Engineer: The target is a DUF2190 family protein: MNNTHIVNPCGKAEFAAANAAYTNVAASAGTWNKGPDAVLVWATTNAYIEVGDSPTATSASTPIPANTIVLFKVPPGVTDTWSVSAIQIAANGTVYAKPINQG

The starting antibody Fv, numbered sequentially along each chain, is: VH: QVQLQESGPGLVKPSETLSLTCTVSGYSISKRNWWGWIRQPPGKGLEWIGSINHKGETLYNPSLKTRVTISVDTSKNQFSLKLSSVTAADTAVYYCARGLDPDPDTFRDHRHAFGIWGQGTMVTVSS VL: QSALTQPPSASGSPGQSVTISCTGTSSDISENNEVSWYQQHPGKAPKLMIYEDSERPSGVPDRFSGSKSGNTASLTVSGLQAEDEADYYCSSPLDPDTLVFGGGTKLTVL

Predicted starting complex, target first:
């Protein structure tokens, strides 16, 4: 990551990392309050990812490659809680997510 | 309790557009879920037409995709189907349906499992 | 591009068990596809009986059970009753965005 040689993970317990198993049924990882500006995401298989309040990943969502950390911005319009949704591209998997601050 | 009711013309002429509305009561269409249209020709099986979610994102059966439009009207708590250029092959009972509620812990979205259905409305395509 | 294959009919006597199969290609039914089952009485809308291969919605009796092995999903109706006489449909997503139904099975209770 360019200016992210130093990752600033949100240390409070309410911003703990989360995971969810996805299939051809989308699943969401985490239920976090607003505050963090970004989230580190990676998945065990290629997956479509959506970040926001009540996210619903579809084939129109952002694809990411397997086993690759990708940084997503938390949308600024979140007023309550937010999550990371994932659905498979071709194979079941697990998404992992961790809120961070970029500063 | 949640109820879905299909409405629209029962007779449509060939080459015209079939237009149906599903009115939802007892549940806000703005809540996180998926809403589907499924049809059944007389004496035949079920065919999924397409689905739309609370954000207006659509999924369409590839065999119908060029003729289908599904939309949502949150102010009326309704979602609708338009199927263009109809033929006799489009004669069927048309159902609207709601997906299962997401699991509370994992928020699994059950876009492909329809737990609540309307009563269905027969649409005949005839000249 | 692939249809789910169900037997056109099945039958059993009251109190017996009947299993209805739903077979697809490896792309239609596999470990990556979650199968649902619907019951439809004549003139009525379908009712969801099984989702996620084996899960029962609230209000569905436990004598209805679902399973999946290889490229075949199965619905088993045990303790067969007269009201179980209906058409049964499986469904499976071919991919995250596409749903297909099987051709249906007419279950007759003798």

Analyst: All structures and binding effects here are computed predictions, not experimental findings.

Engineer: Light Asn32 hydrogen-bonds to target Asn24, Gln88 and Asn92, and light Asp97 to target Ser59. Say whether light Asn32 to Leu with light Asp97 to Gln raises binding.

Analyst: It doesn't; it lowers predicted binding. No reliable pose emerges. Leucine's side chain cannot hydrogen-bond and glutamine drops a charge, but either could be responsible.

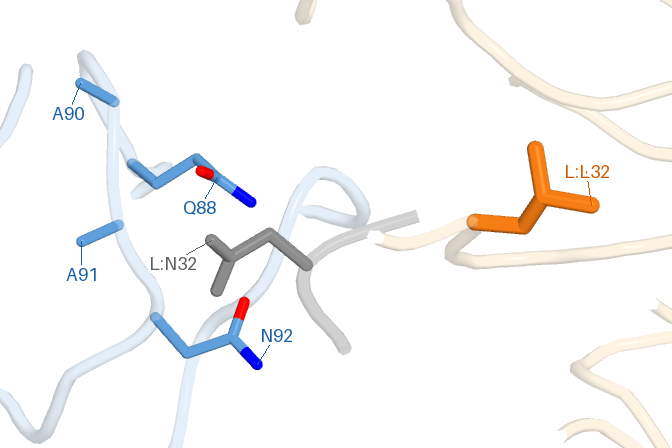
Light Asn32 to Leu, overlaid on the earlier pose near target Gln88, Ala91 and Asn92, with the old side chain gray, the new orange and the target blue. Each close-up shows one of several predicted models, with close polar atoms joined by dashes; the description keeps to bonds found in a majority of the models.

Engineer: Heavy Thr106 pairs backbones with target Ser28, heavy His110 grazes target Val25, and light Glu34 hydrogen-bonds to target Thr23. With heavy Thr106 to Ile, heavy His110 to Pro and light Glu34 to Gln, is binding tightened or loosened?

Analyst: Loosened, by the look of the prediction, and the pose is uncertain. Proline might distort CDR-H3, though its effect isn't isolated.

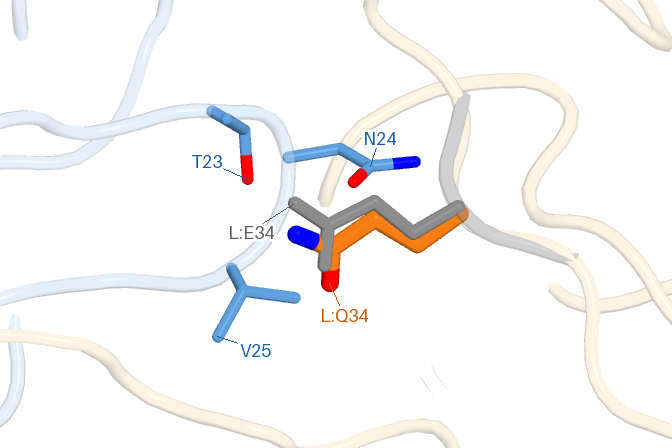
Light Glu34 to Gln, overlaid on the earlier pose beside target Thr23, Asn24 and Val25.

Engineer: Heavy Asp103 has no steady contact, while heavy Arg111 hydrogen-bonds to target Ala57's backbone. Should I expect heavy Asp103 to Pro with heavy Arg111 to Leu to leave binding intact, or change it?

Analyst: Expect a change for the worse. The antibody cannot be placed confidently. Leucine cannot replace arginine's side-chain hydrogen bonding, but the proline may also matter.

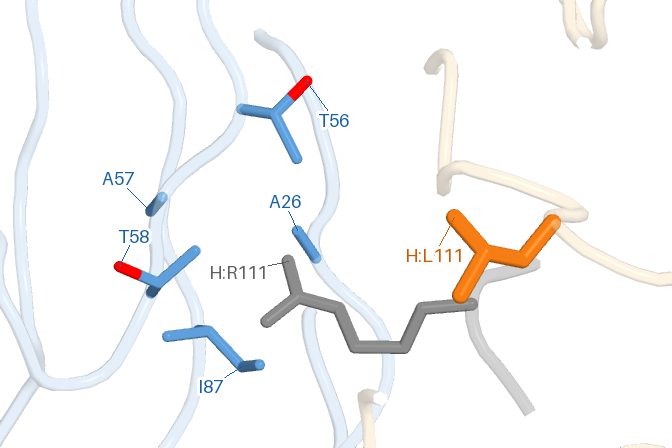
Heavy Arg111 to Leu near target Thr56, Ala57 and Thr58.

Engineer: Light Pro93 rests against target Asn24. Say what light Pro93 to Gln, again with heavy Arg111 to Leu, does to the interaction.

Analyst: It loosens the modelled interaction, leaving no dependable pose. Leu111 is common to both rounds, which casts suspicion on it without proving anything.

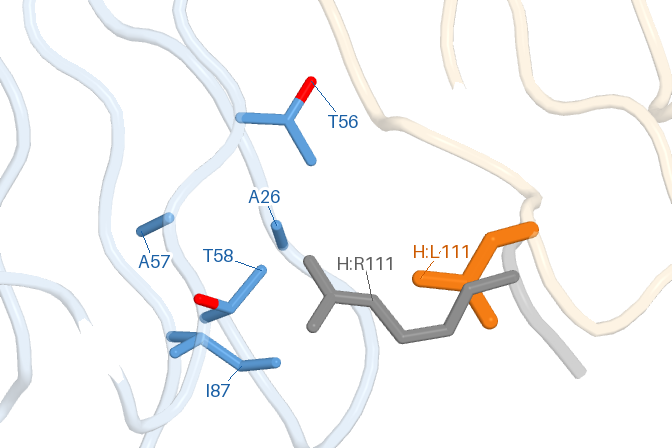
Heavy Arg111 to Leu, with target Ala26, Ala57 and Ile87.

Engineer: Back to light Asp97 in CDR-L3, bonded to target Ser59. Does light Asp97 to Glu alone represent an improvement?

Analyst: No, a predicted regression, with the pose unresolved. The charge is unchanged, so aspartate's shorter reach probably suits this target loop.

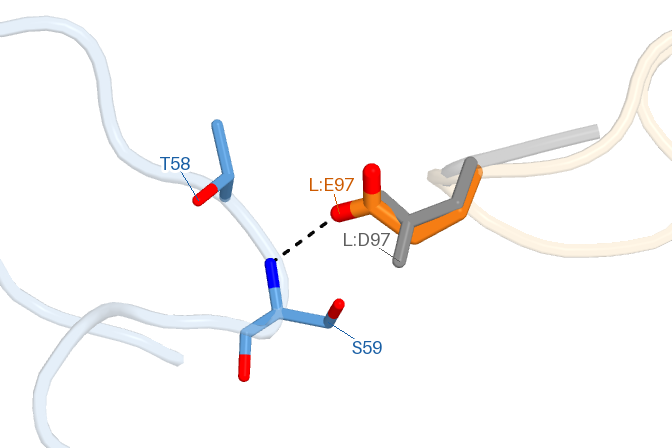
Light Asp97 to Glu beside target Thr58 and Ser59.

Engineer: Heavy Ala113, in CDR-H3, makes no lasting target contact. Could you tell me whether heavy Ala113 to Asp improves affinity?

Analyst: Yes, predicted affinity improves, making this the current lead. Asp113 makes no lasting contact either, and light Asn32 loses part of its bonding to target Asn92, so the contacts don't explain the gain.

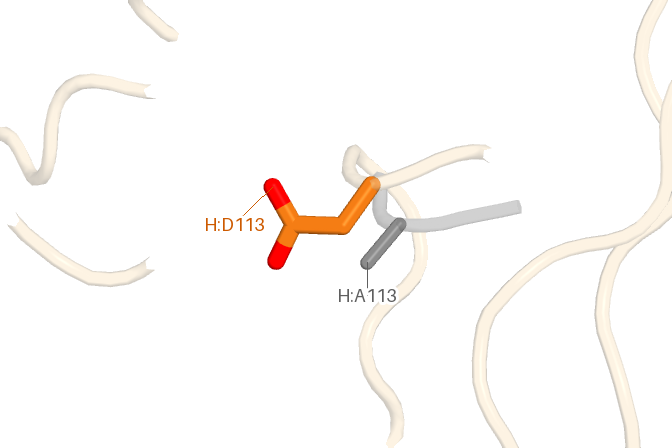
Heavy Ala113 to Asp, with no target residue near enough to draw.

Engineer: Heavy Asp109 pairs backbones with target Ala26, light Glu34 now leans on target Thr23, and light Pro96 lies against target Ile87 and Gln88. Say whether heavy Asp109 to Asn, light Glu34 to Val and light Pro96 to Val together raise binding.

Analyst: They do in the prediction, and all three carry forward. Asn109 keeps the backbone pairing, while both valines keep the old packing and also reach target Asn24, Val34 through its backbone. The backbone bond to target Ser28 passes from heavy Thr106 to heavy Phe107. Compact side chains may fit better around Asn24, but no single substitution earns the credit.

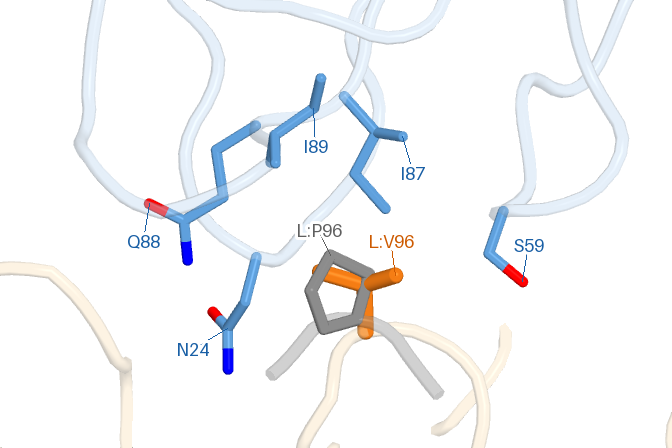
Light Pro96 to Val among target Asn24, Ile87 and Gln88.

Engineer: Heavy Glu57, in CDR-H2, sits near the like charge of target Glu50. With heavy Glu57 to Lys, is binding tightened or loosened?

Analyst: Loosened, going by the model. Lys57 forms a salt bridge with Glu50 and bonds to target Thr56's backbone, but heavy Lys55 loses its bond to target Ser54, and heavy His110 its packing against target Val25. Those losses may offset the better charge pairing.

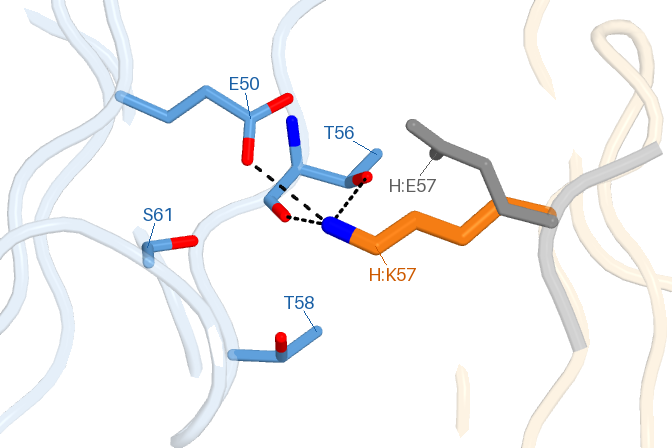
Heavy Glu57 to Lys near target Glu50 and Thr56.

Engineer: Heavy Asn109 holds that backbone pairing with target Ala26. Should I expect heavy Asn109 to Lys to leave binding intact, or change it?

Analyst: Expect a large change for the worse, with no trustworthy pose. Aspartate and asparagine both fit, so a long, positive side chain may be hard to accommodate here.

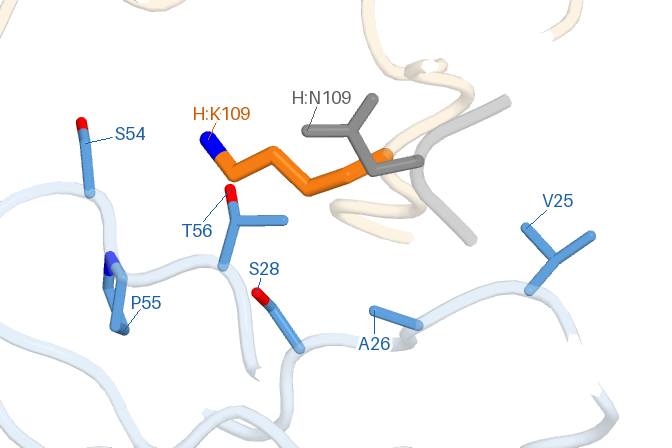
Heavy Asn109 to Lys near target Ala26, Ser28 and Thr56.

Engineer: Light Asn32 contacts target Gln88, Ala91 and Asn92; light Val34 touches target Thr23 and, like light Ser92, bonds to target Asn24. Say what light Asn32 to Tyr, Val34 to Thr and Ser92 to Arg do to the interaction.

Analyst: They loosen the predicted interaction greatly, and the placement becomes uncertain. Tyrosine and arginine could crowd this patch, though the effects can't be separated.

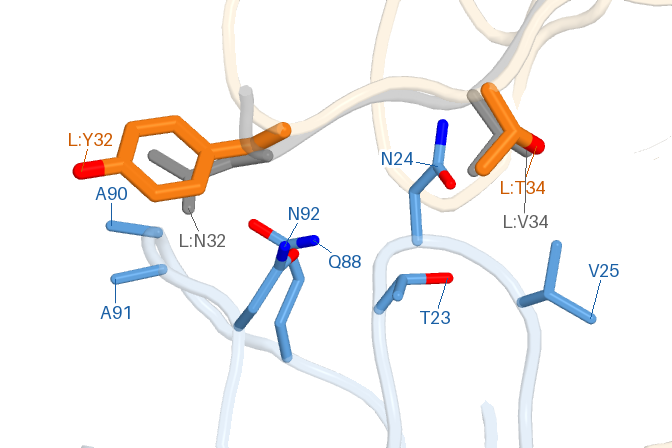
Light Asn32 to Tyr and Val34 to Thr near target Thr23, Asn24, Gln88 and Asn92.

Engineer: Heavy Arg32, in CDR-H1, forms a salt bridge with target Asp53 and bonds to target Ser54. Heavy Glu57 still faces target Glu50. Does heavy Arg32 to Lys with heavy Glu57 to Lys represent an improvement?

Analyst: No; computed binding is about the same, so the current lead stays. Lys32 reproduces arginine's contacts, and Lys57 again pairs with Glu50. Since Lys57 alone fared worse, Lys32 seems to compensate.

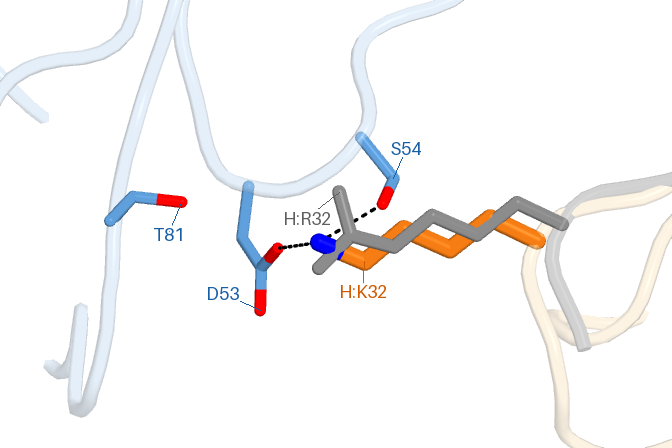
Heavy Arg32 to Lys beside target Asp53 and Ser54.

Engineer: Light Asn33, in CDR-L1, presses against target Asn24. Could you tell me whether light Asn33 to Ser, paired with heavy Glu57 to Lys opposite target Glu50, improves affinity?

Analyst: Yes, predicted affinity improves, and both join the current lead. Ser33 only brushes Asn24. Lys57 bridges to Glu50, bonds to target Thr56 and now touches target Thr58, while heavy Lys55 gains a salt bridge with target Asp53. Serine is the only difference from the Lys57 round, so it appears to tip the balance, perhaps by making room near Asn24.

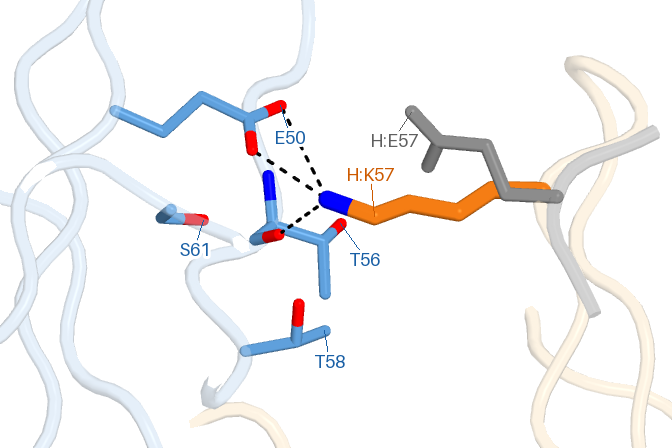
Heavy Glu57 to Lys with target Glu50, Thr56 and Thr58.

Engineer: Light Pro93 now both touches target Asn24 and bonds to it through its own backbone. Say whether light Pro93 to Leu raises binding.

Analyst: It doesn't; it lowers modelled binding sharply. Leucine still touches Asn24 but loses the bond. Despite gains elsewhere, heavy Arg111 also comes away from target Thr56. Proline's ring probably holds CDR-L3 in a useful shape.

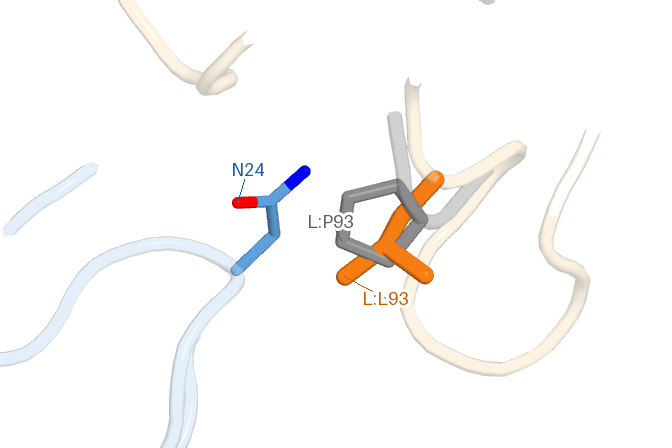
Light Pro93 to Leu beside target Asn24.

Engineer: Heavy Arg108 bonds to target Ala21's backbone and lies across target Val25 and Ala27. Light Asn32 and Pro93 keep their contacts. With heavy Arg108 to Ile, light Asn32 to His and light Pro93 to Gln, is binding tightened or loosened?

Analyst: Much loosened, by the look of the model. His32 preserves asparagine's contacts, and Gln93 bonds to target Asn24 without packing against it. Ile108 loses Ala21 and only skims target Val25 and Ala26. Losing arginine's reach is a plausible cause, but so is losing the proline.

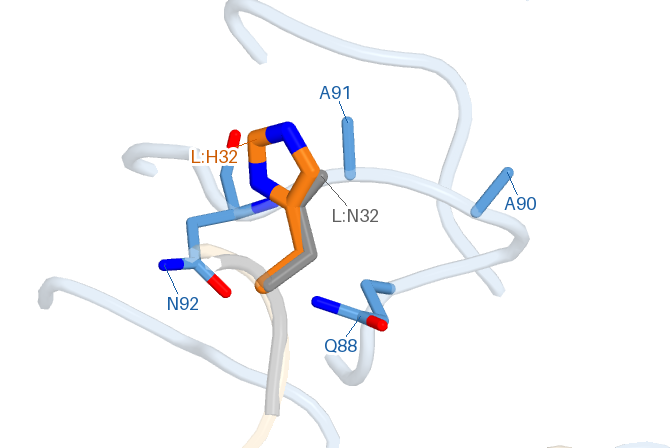
Light Asn32 to His near target Gln88, Ala91 and Asn92.

Engineer: Light Asn32 bonds to target Gln88 and target Asn92's backbone, and nestles against target Ala91 and Asn92. Should I expect light Asn32 to Thr to leave binding intact, or change it?

Analyst: Expect a large change for the worse. Threonine keeps the Gln88 bond and the packing but misses Asn92's backbone, probably because it is too short. Heavy Lys55 also loses its salt bridge to target Asp53.

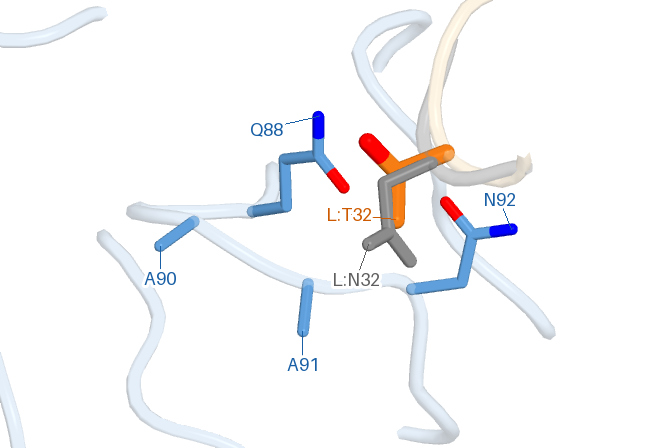
Light Asn32 to Thr near target Gln88, Ala91 and Asn92.

Engineer: In the current lead, heavy Arg32 touches and hydrogen-bonds to target Ser54. Say what heavy Arg32 to Lys does to the interaction.

Analyst: It tightens the predicted interaction, and is kept. Lysine makes the same contacts, so they don't explain the gain, though it echoes the earlier round with Lys32.

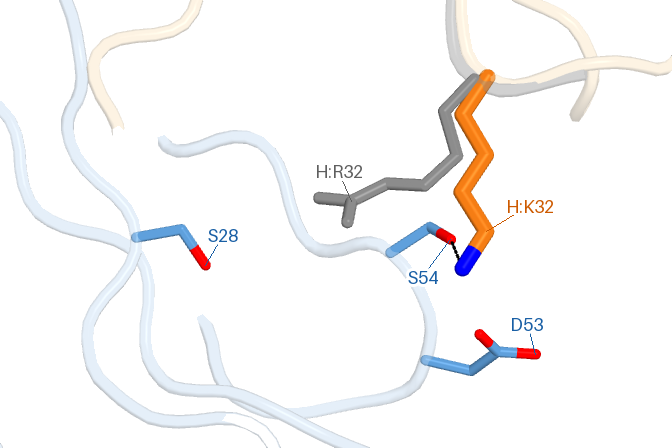
Heavy Arg32 to Lys near target Ser28, Asp53 and Ser54.

Engineer: Which design is best overall?

Analyst: This last one, with heavy Lys32, Lys57, Asn109 and Asp113, and light Ser33, Val34 and Val96. It is predicted to bind far better than the start, with a confidently modelled interface: VH: QVQLQESGPGLVKPSETLSLTCTVSGYSISKKNWWGWIRQPPGKGLEWIGSINHKGKTLYNPSLKTRVTISVDTSKNQFSLKLSSVTAADTAVYYCARGLDPDPDTFRNHRHDFGIWGQGTMVTVSS VL: QSALTQPPSASGSPGQSVTISCTGTSSDISENSVVSWYQQHPGKAPKLMIYEDSERPSGVPDRFSGSKSGNTASLTVSGLQAEDEADYYCSSPLDVDTLVFGGGTKLTVL

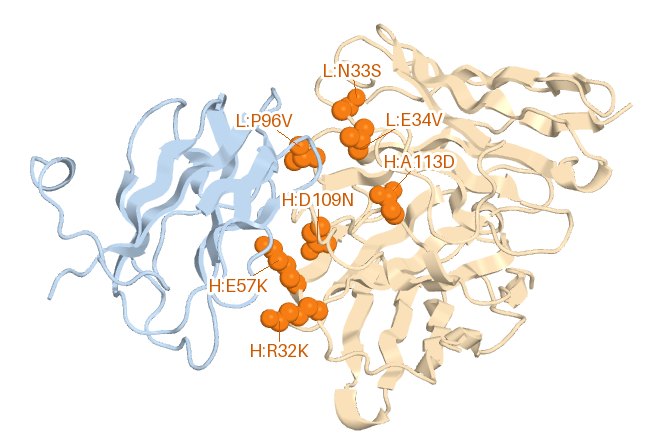
The final complex, target pale blue and binder pale orange, with side chains that differ from the start as orange spheres.

Engineer: What does this target want from a binder?

Analyst: The predictions favor backbone pairing with target Ala26 and Ser28 through heavy Asn109 and Phe107, alongside long arginines at heavy 108 and 111 that reach target backbone. They favor lysines at heavy 32, 55 and 57, facing target Ser54, Asp53 and Glu50, although Lys57 comes out ahead only once light Ser33 is present. Heavy Asp113 helps for reasons unseen.

Around target Asn24, they favor compact residues: light Ser33, Val34, Pro93 and Val96. Short polar side chains suit the nearby loops, with light Asn32 at target Asn92 and light Asp97 at target Ser59.

The clearest things to avoid are lysine at heavy 109 and, in the light chain, threonine at 32, leucine at 93 and glutamate at 97. Hydrophobic replacements for heavy Arg108 or Arg111 also look unfavorable, though they appear only in combinations.